Scientist: The target is a DUF6285 domain-containing protein from Phenylobacterium.

Target sequence: MITHPRTEELVESVRLWIDEIRPTLDPRNAFLARVAANALATVHRELTHGPDAEADAVRLVSGLLDREGGHAELNSELCDRIRSGDFTVETPGLLAALAVMARNQLAIDQPNYKPEGSL

Starting minibinder: EEEEEEEEELKKMLKFIRALGKIFVSRLRKNFEIYVLVYELLKRSGGSSEHLEVAKLFPAAAEARFKNFQKFELLR

Backbone model:
């Protein structure tokens, strides 16, 4: 059963409304409205892309640990393996998995990030 | 009348935004440990060029998430 509007659609609608009224606000409220609009844009990306990013992390970490589990359990064990030294930069697939996870997180949190060290 | 209804809608929206901020705070705490551990892992390896992309990406991801958390704190 698909119900609309979805939460991400409601968040986007509120963001657009805030941007519409912002020019009519005094300077303090205009600043807060800009902060709120930026925060909602991030939430919209989290709701839209977050499930896929989490699924990627589960898939990658499950492969590294050779086990199934929830995201929190897998993340905790990955941290344990890195902390203990069982996983190192030489561990096959570790750095590649970490790069994917970081890129997916950046796409949500800072989509304008320039990984080429450019600036 | 209309002004009162608009003010009530604004209050509801701010309350909604504050609730979303709590969700982001929880997610930040879960991701912080791996950022520290990845940084330490890369320092132990001597920082070869093939590791530099990950060494840049993870601090950038942590900083980006922290900056977004700060937005919700400003709206409190």
């Amino acid at each position: 059963m698909i119900t609309h509007p979805r939460t991400e659609e409601l968040v986007e609608s509120v963001r657009l409304w805030i941007d519409e009224i912002r020019p009519t606000l005094d300077p303090r409220n205009a600043f807060l409205a800009r902060v709120a609009a930026n925060a909602l844009a991030t939430v919209h990306r989290e709701l839209t892309h977050g499930p896929d990013a989490e699924a990627d992390a589960v898939r990658l970490v499950s492969g590294l640990l050779d086990r199934e589990g929830g995201h929190a359990e897998l993340n905790s064990e990955l941290c344990d393996r890195i902390r203990s030294g069982d996983f190192t930069v030489e561990t096959p697939g570790l750095l590649a998995a970490l790069a994917v996870m970081a890129r997916n997180q950046l796409a949500i949190d800072q989509p304008n990030y320039k990984p080429e060290g450019s600036l | 009348e209309e002004e009162e209804e608009e003010e009530e809608e604004l209050k509801k929206m701010l309350k909604f935004i504050r609730a979303l901020g709590k969700i982001f705070v929880s997610r930040l705490r879960k991701n912080f440990e791996i950022y520290v551990l990845v940084y330490e892992l890369l320092k132990r390896s001597g920082g070869s060029s093939e590791h530099l992309e990950v060494a840049k990406l993870f601090p950038a991801a942590a900083e980006a998430r922290f900056k977004n958390f700060q937005k919700f704190e400003l709206l409190r």

Colleague: Every structure and outcome here comes from computation rather than measurement.

Scientist: What happens on changing the binder's isoleucine 34 to valine and lysine 56 to glutamate?

Colleague: Ile34 rests against target Leu78 and Cys79, while Lys56 grazes target Tyr113. Predicted binding is essentially unchanged, so the starting design remains the running best. Val34 meets target Asn75 and Cys79, and Glu56 hydrogen-bonds to target Tyr113, without evident net benefit.

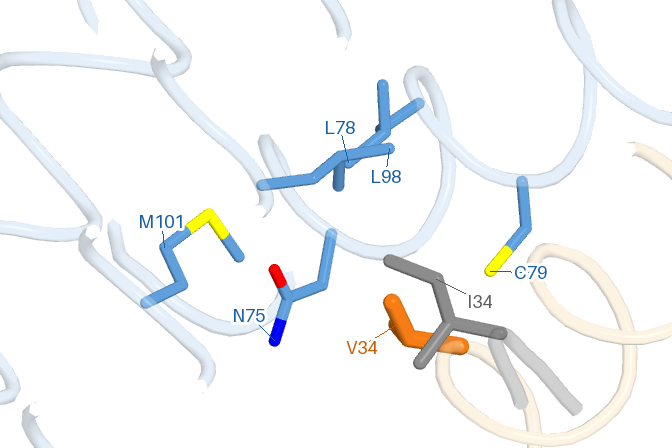
Isoleucine 34 to valine, with the old side chain gray, the new one orange, and target residues, including Asn75, Leu78 and Cys79, blue. Only one of the repeated predictions is pictured each time, with dashes for its possible hydrogen bonds; the text goes by what most predictions agree on, which may be fewer bonds.

Scientist: How about alanine 64 to arginine?

Colleague: Ala64, on the binder's second helix, sits against target Asp109. The calculation disfavors the substitution, and alanine stays. The arginine cannot be placed reliably, so the cause is unclear.

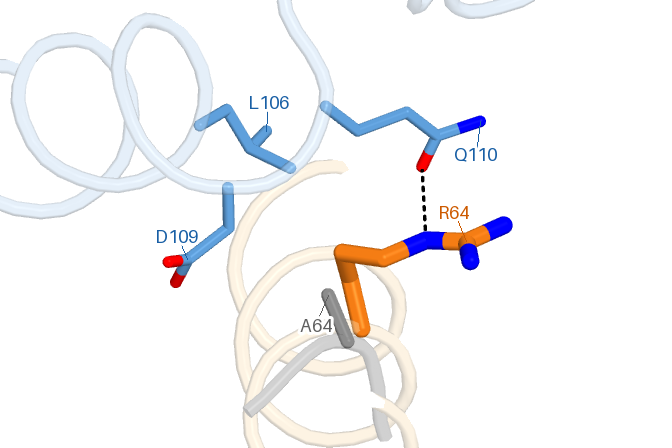
Alanine 64 to arginine, near target Leu106, Asp109 and Gln110.

Scientist: And phenylalanine 24 to tyrosine with lysine 71 to glutamine?

Colleague: Phe24, on the first helix, touches target Thr42, Val43 and Glu46; Lys71 lies along target Val35, Asn38 and Ala39. The calculation has no real preference, and neither is kept. Tyr24 hydrogen-bonds to target Asp109 and Gln71 to the target's Ala39 backbone, but binder Asn68 loses target Thr42, perhaps cancelling the gains.

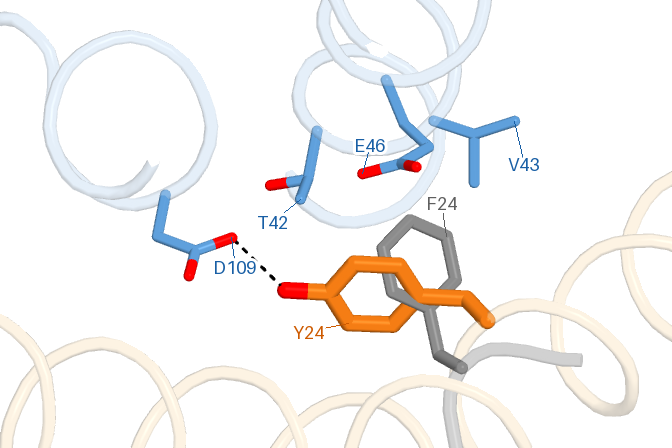
Phenylalanine 24 to tyrosine, with target Thr42, Val43, Glu46 and Asp109.

Scientist: What about leucine 41 to proline and arginine 65 to methionine?

Colleague: Leu41 contacts target Ile82, Thr88 and Val89, and Arg65 forms salt bridges with target Glu46 and Asp109. Predicted binding holds about level, leaving the running best unchanged. Both new residues only skim the target. Fresh nonpolar contacts from binder Val38 and Leu42 may compensate.

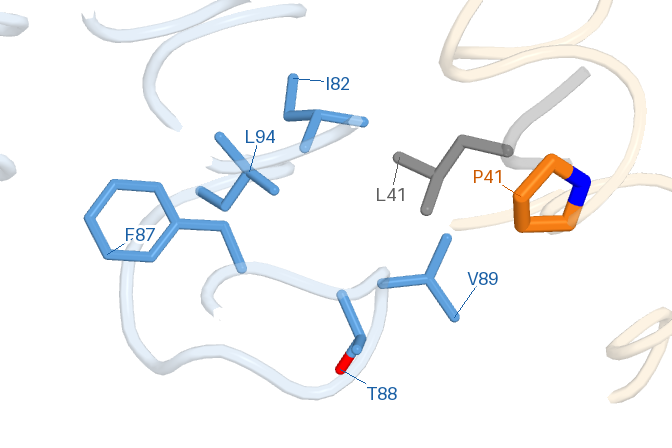
Leucine 41 to proline, beside target Ile82, Thr88 and Val89.

Scientist: Suppose we change lysine 11 to glutamine and alanine 61 to leucine?

Colleague: Lys11 has no stable partner, and Ala61 touches target Leu106. This variant is favored by the calculation and becomes the running best. Leu61 spans target Ala102, Gln105 and Leu106, while Gln11 stays unengaged. Leucine plausibly fills space that alanine leaves empty, though the pairing prevents assigning credit.

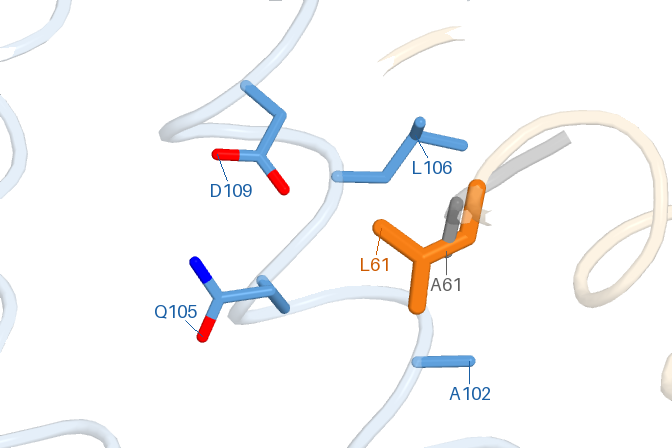
Alanine 61 to leucine, with target Ala102, Gln105 and Leu106.

Scientist: What of isoleucine 34 to threonine with lysine 71 to glutamine?

Colleague: Ile34 lies against target Leu78 and Cys79, and Lys71 against target Val35, Asn38 and Ala39. The pair is predicted to weaken binding and is dropped. Thr34 trades target Leu78 for a hydrogen bond to Asn75, and Gln71 retains only target Val35. Reduced packing may outweigh the new bond.

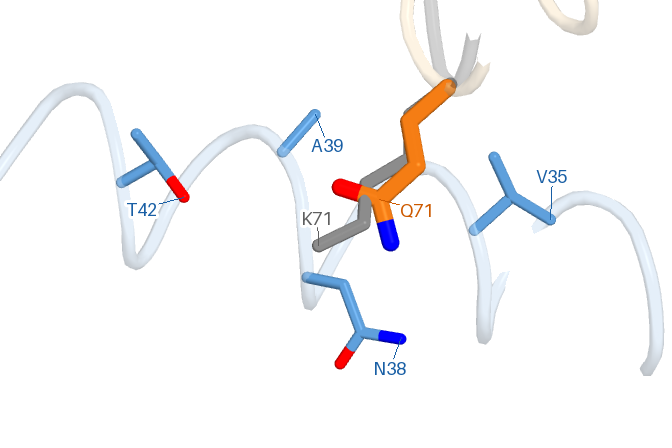
Lysine 71 to glutamine, near target Val35, Asn38 and Ala39.

Scientist: And isoleucine 34 to asparagine with valine 54 to tryptophan?

Colleague: Ile34 has those same partners, and Val54 touches target Leu95 and Ala99. The calculation disfavors this variant, so neither carries forward. Trp54 adds target Leu98, Ala102 and a hydrogen bond to the Leu95 backbone, but Asn34 makes only glancing contacts, and binder Leu41 loses target Thr88 and Val89. Either polarity at 34 or bulk at 54 could unsettle the fit.

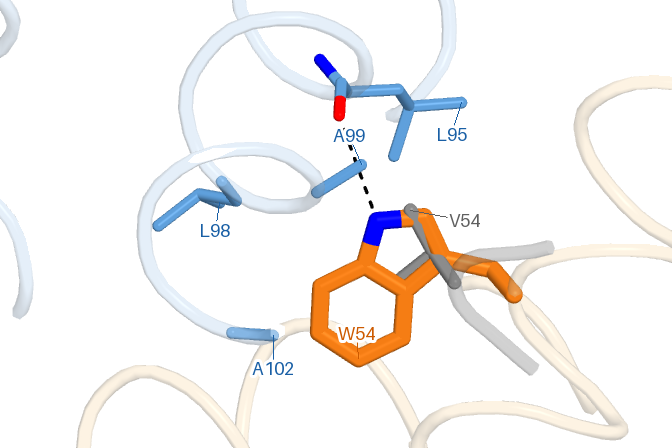
Valine 54 to tryptophan, with target Leu95, Leu98, Ala99 and Ala102.

Scientist: How do leucine 10 to glutamate and phenylalanine 16 to serine fare?

Colleague: Leu10 brushes target Trp17, and Phe16 has no lasting contact. Binding is predicted to weaken, and the running best stands. Neither replacement engages the target, and binder Glu9 loses its contact with Trp17. Added polarity may suit this stretch poorly, but the contacts explain little.

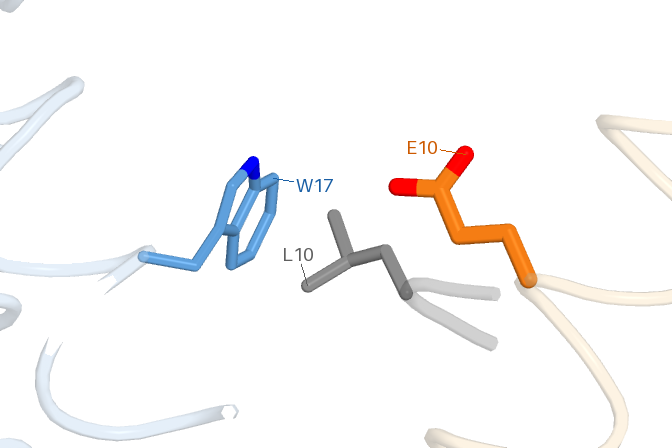
Leucine 10 to glutamate near target Trp17, with the old binder overlaid on the new pose.

Scientist: What about arginine 44 to glutamate and phenylalanine 58 to threonine?

Colleague: Arg44 hydrogen-bonds to the target's Ile82 backbone, and Phe58 leans on target Leu98 and Ala102. The pair is disfavored by the calculation and set aside. Both positions lose contact, probably because glutamate cannot donate that bond and threonine lacks the ring's reach.

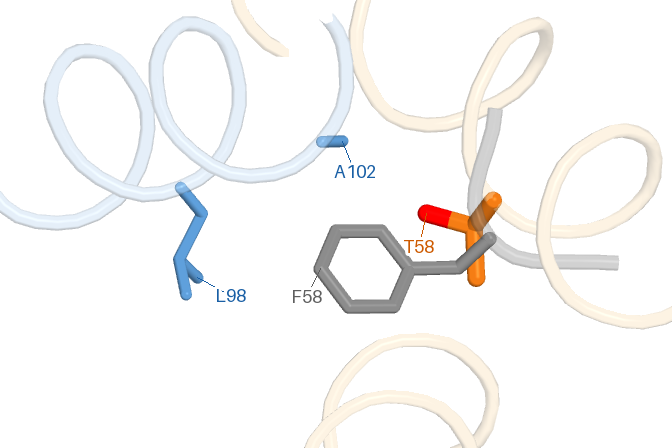
Phenylalanine 58 to threonine, with target Leu98 and Ala102.

Scientist: And phenylalanine 58 to tyrosine alone?

Colleague: Phe58 again starts against target Leu98 and Ala102. The substitution is predicted to strengthen binding and joins the running best. Tyr58 preserves both contacts and hydrogen-bonds to the target's Leu98 backbone. The gain belongs to this single change, likely because the hydroxyl finds a partner without sacrificing ring packing.

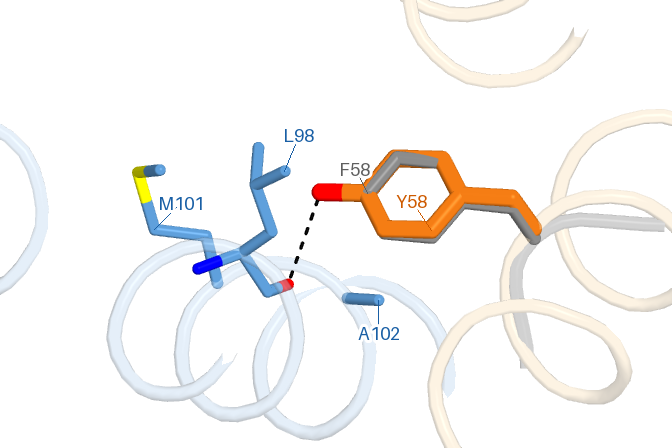
Phenylalanine 58 to tyrosine, beside target Leu98, Met101 and Ala102.

Scientist: What follows from phenylalanine 16 to isoleucine and leucine 41 to threonine?

Colleague: Phe16 grazes target Val14, while Leu41 nestles among target Ile82, Thr88, Val89 and Leu94. Weaker binding is predicted, so both are discarded. Ile16 is unengaged, Thr41 keeps only target Ile82, and binder Arg44 loses its hydrogen bond. Lost packing may matter, although the earlier proline variant gives up these contacts without a net penalty.

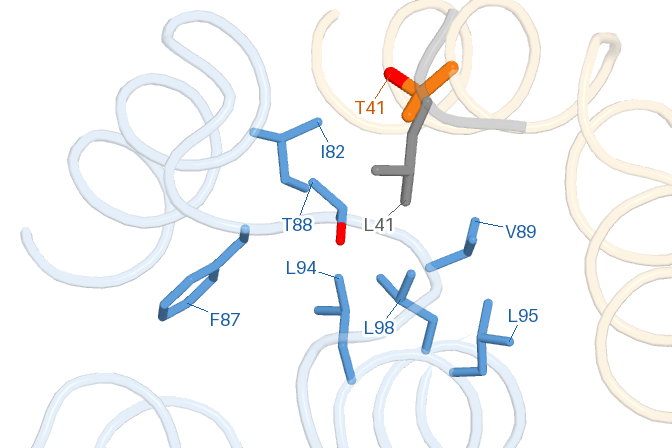
Leucine 41 to threonine, with target Ile82, Thr88, Val89 and Leu94.

Scientist: How about glutamate 7 to aspartate and leucine 10 to phenylalanine?

Colleague: Both old residues touch target Asn29, Glu7 only faintly. The calculation favors this variant, making it the running best. Phe10 settles among target Ile18, Ile21, Leu25, Asn29, Leu32 and Ala33. Asp7 hydrogen-bonds to target Asn29 and the Asp26 backbone, despite the nearby like charge, and binder Gln11 also bonds to that asparagine. Covering a largely hydrophobic patch and securing its polar edge may both help.

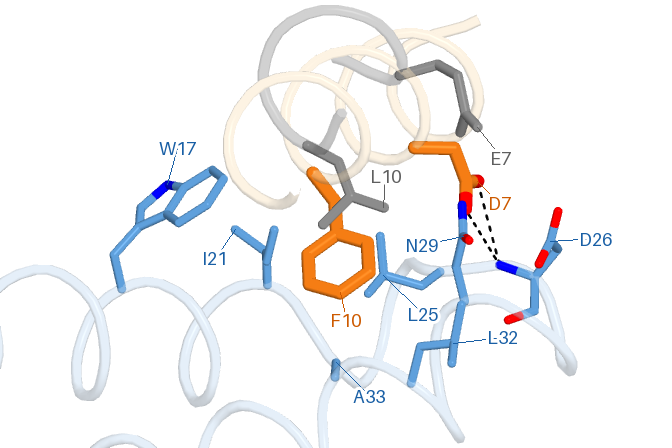
Leucine 10 to phenylalanine and glutamate 7 to aspartate, with target Ile21, Leu25, Asp26 and Asn29.

Scientist: And histidine 51 to alanine?

Colleague: His51 has no persistent contact at this stage. The prediction hardly moves, and histidine stays. Ala51 merely brushes target Leu95, suggesting that this position contributes little.

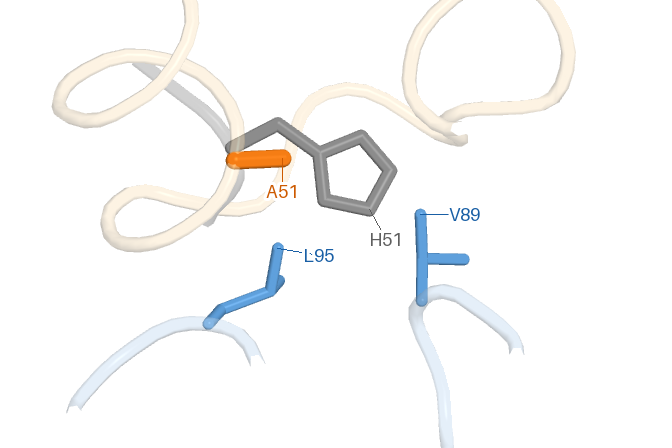
Histidine 51 to alanine, near target Val89 and Leu95.

Scientist: What about phenylalanine 24 to alanine with leucine 61 to isoleucine?

Colleague: Phe24 covers target Thr42, Val43 and Glu46, and Leu61 meets target Ala102, Gln105 and Leu106. The calculation strongly disfavors the pair, which is dropped. Ile61 keeps the same partners, whereas Ala24 loses contact and binder Leu20 leaves target Val43. The missing ring is the likelier cause, consistent with the tolerated tyrosine variant, but isoleucine's branching could also cost something in a helix.

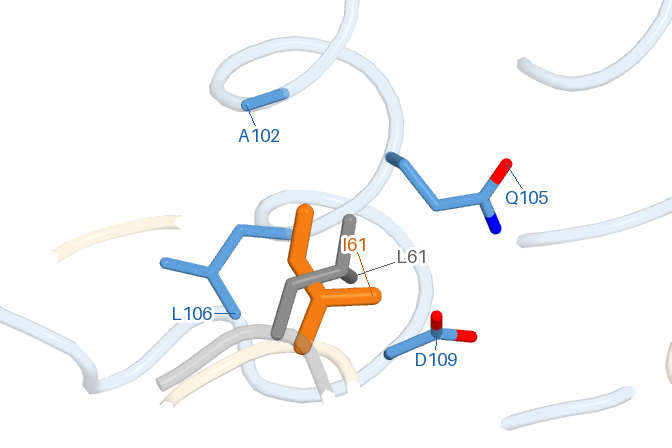
Leucine 61 to isoleucine, with target Ala102, Gln105 and Leu106.

Scientist: Suppose we change phenylalanine 10 to valine and phenylalanine 72 to leucine?

Colleague: Phe10 occupies the patch around target Ile21 and Leu25, and Phe72 touches target Ala39. This is predicted to weaken binding, so both rings remain. Val10 only skims target Leu25 and Asn29, Leu72 disengages, and binder Asp7 loses its bond to target Asp26. The smaller side chains probably cannot reach far enough.

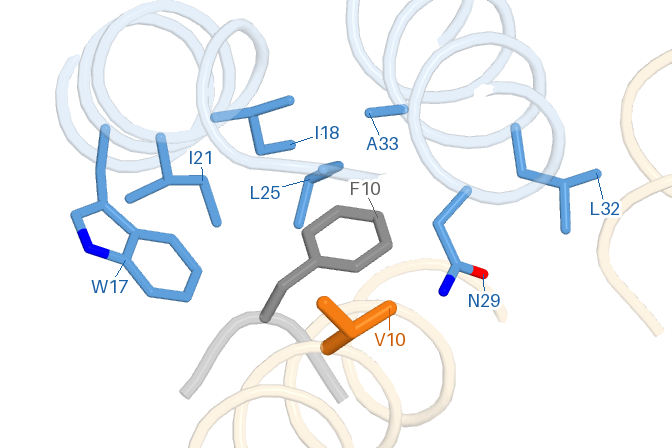
Phenylalanine 10 to valine, among target Ile18, Ile21, Leu25 and Asn29.

Scientist: And aspartate 7 to methionine with asparagine 68 to tyrosine?

Colleague: Asp7 hydrogen-bonds to target Asn29 and the Asp26 backbone; Asn68 does so to target Thr42 and the Asp109 backbone. The variant is disfavored by the calculation and goes no further. Met7 touches target Leu25 and Asn29, and Tyr68 target Thr42, but those bonds vanish. Packing alone seems a poor replacement.

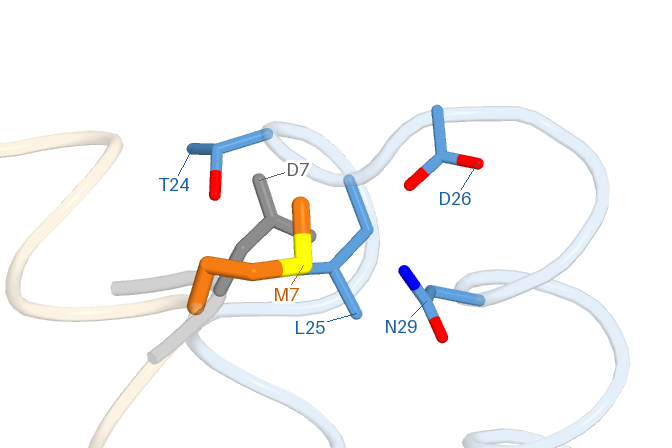
Aspartate 7 to methionine, with target Leu25, Asp26 and Asn29.

Scientist: What happens with valine 38 to isoleucine and leucine 41 to phenylalanine?

Colleague: Val38 contacts target Leu98, and Leu41 target Ile82, Thr88, Val89 and Leu94. Stronger binding is predicted, and both enter the running best. Those contacts persist, and Phe41 adds target Phe87. Fuller hydrophobic packing may outweigh the loss of a salt bridge between binder Glu33 and target Arg83, though neither substitution is isolated.

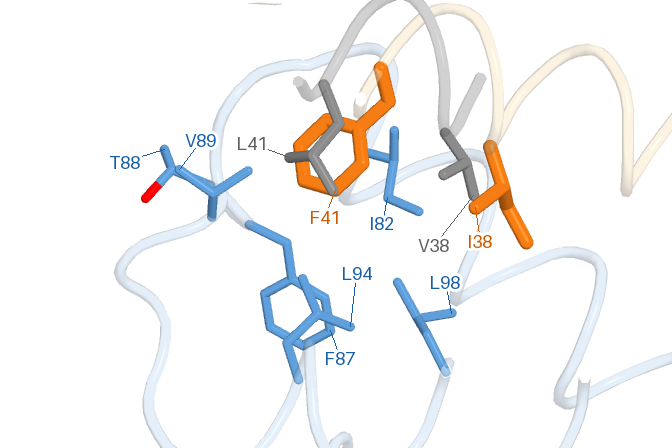
Leucine 41 to phenylalanine and valine 38 to isoleucine, with target Ile82, Phe87, Val89 and Leu98.

Scientist: How about leucine 28 to tyrosine and arginine 65 to alanine?

Colleague: Leu28 lacks a steady partner, while Arg65 forms a salt bridge with target Asp109. The calculation favors the pair, and both are kept. Tyr28 grazes target Thr42 and Asp109, and Ala65 makes no stable contact. Binder His51 regains target Leu95, and binder Ala60 target Leu106. The second helix may settle better, but the contacts offer no clear explanation.

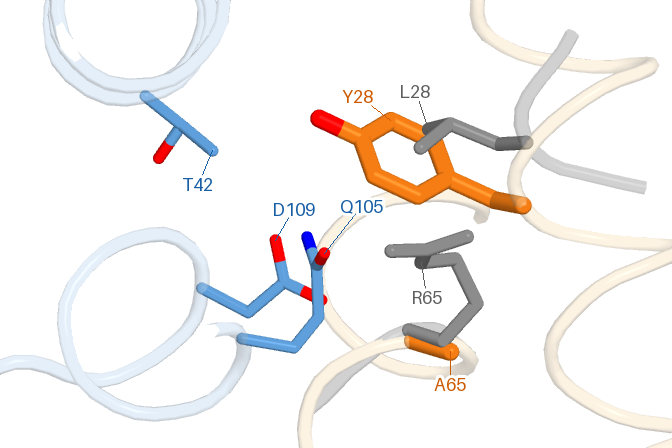
Arginine 65 to alanine and leucine 28 to tyrosine, near target Thr42, Gln105 and Asp109.

Scientist: Which design is best overall?

Colleague: That variant, which the calculation strongly favors over the start and whose interface is confidently predicted. It carries Asp7, Phe10, Gln11, Tyr28, Ile38, Phe41, Tyr58, Leu61 and Ala65.

Its sequence: EEEEEEDEEFQKMLKFIRALGKIFVSRYRKNFEIYVLIYEFLKRSGGSSEHLEVAKLYPALAEAAFKNFQKFELLR

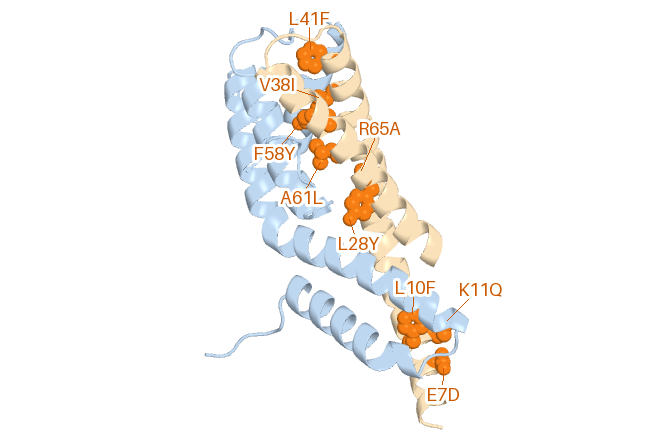
The final complex, with the target pale blue, the binder pale orange and side chains that differ from the start as orange spheres.

Scientist: So what does this target want from a binder?

Colleague: The predictions favor substantial hydrophobic side chains along both binder helices. On the first, that means Phe10 against target Ile21 and Leu25, an aromatic ring at 24 near target Val43, and Ile38 with Phe41 toward target Leu98 and Phe87. On the second, it means Leu61 against target Ala102 and Leu106, and Tyr58 both packing and hydrogen-bonding at target Leu98. Only the tyrosine's benefit is isolated; the rest is inferred from pairs.

They also favor short hydrogen-bonding side chains at binder positions 7 and 68, while the salt bridge from 65 appears dispensable. Judging from the disfavored variants, avoid small replacements for the rings at binder positions 10, 24 and 58, polar residues at 34, threonine at 41, tryptophan at 54 and arginine at 64.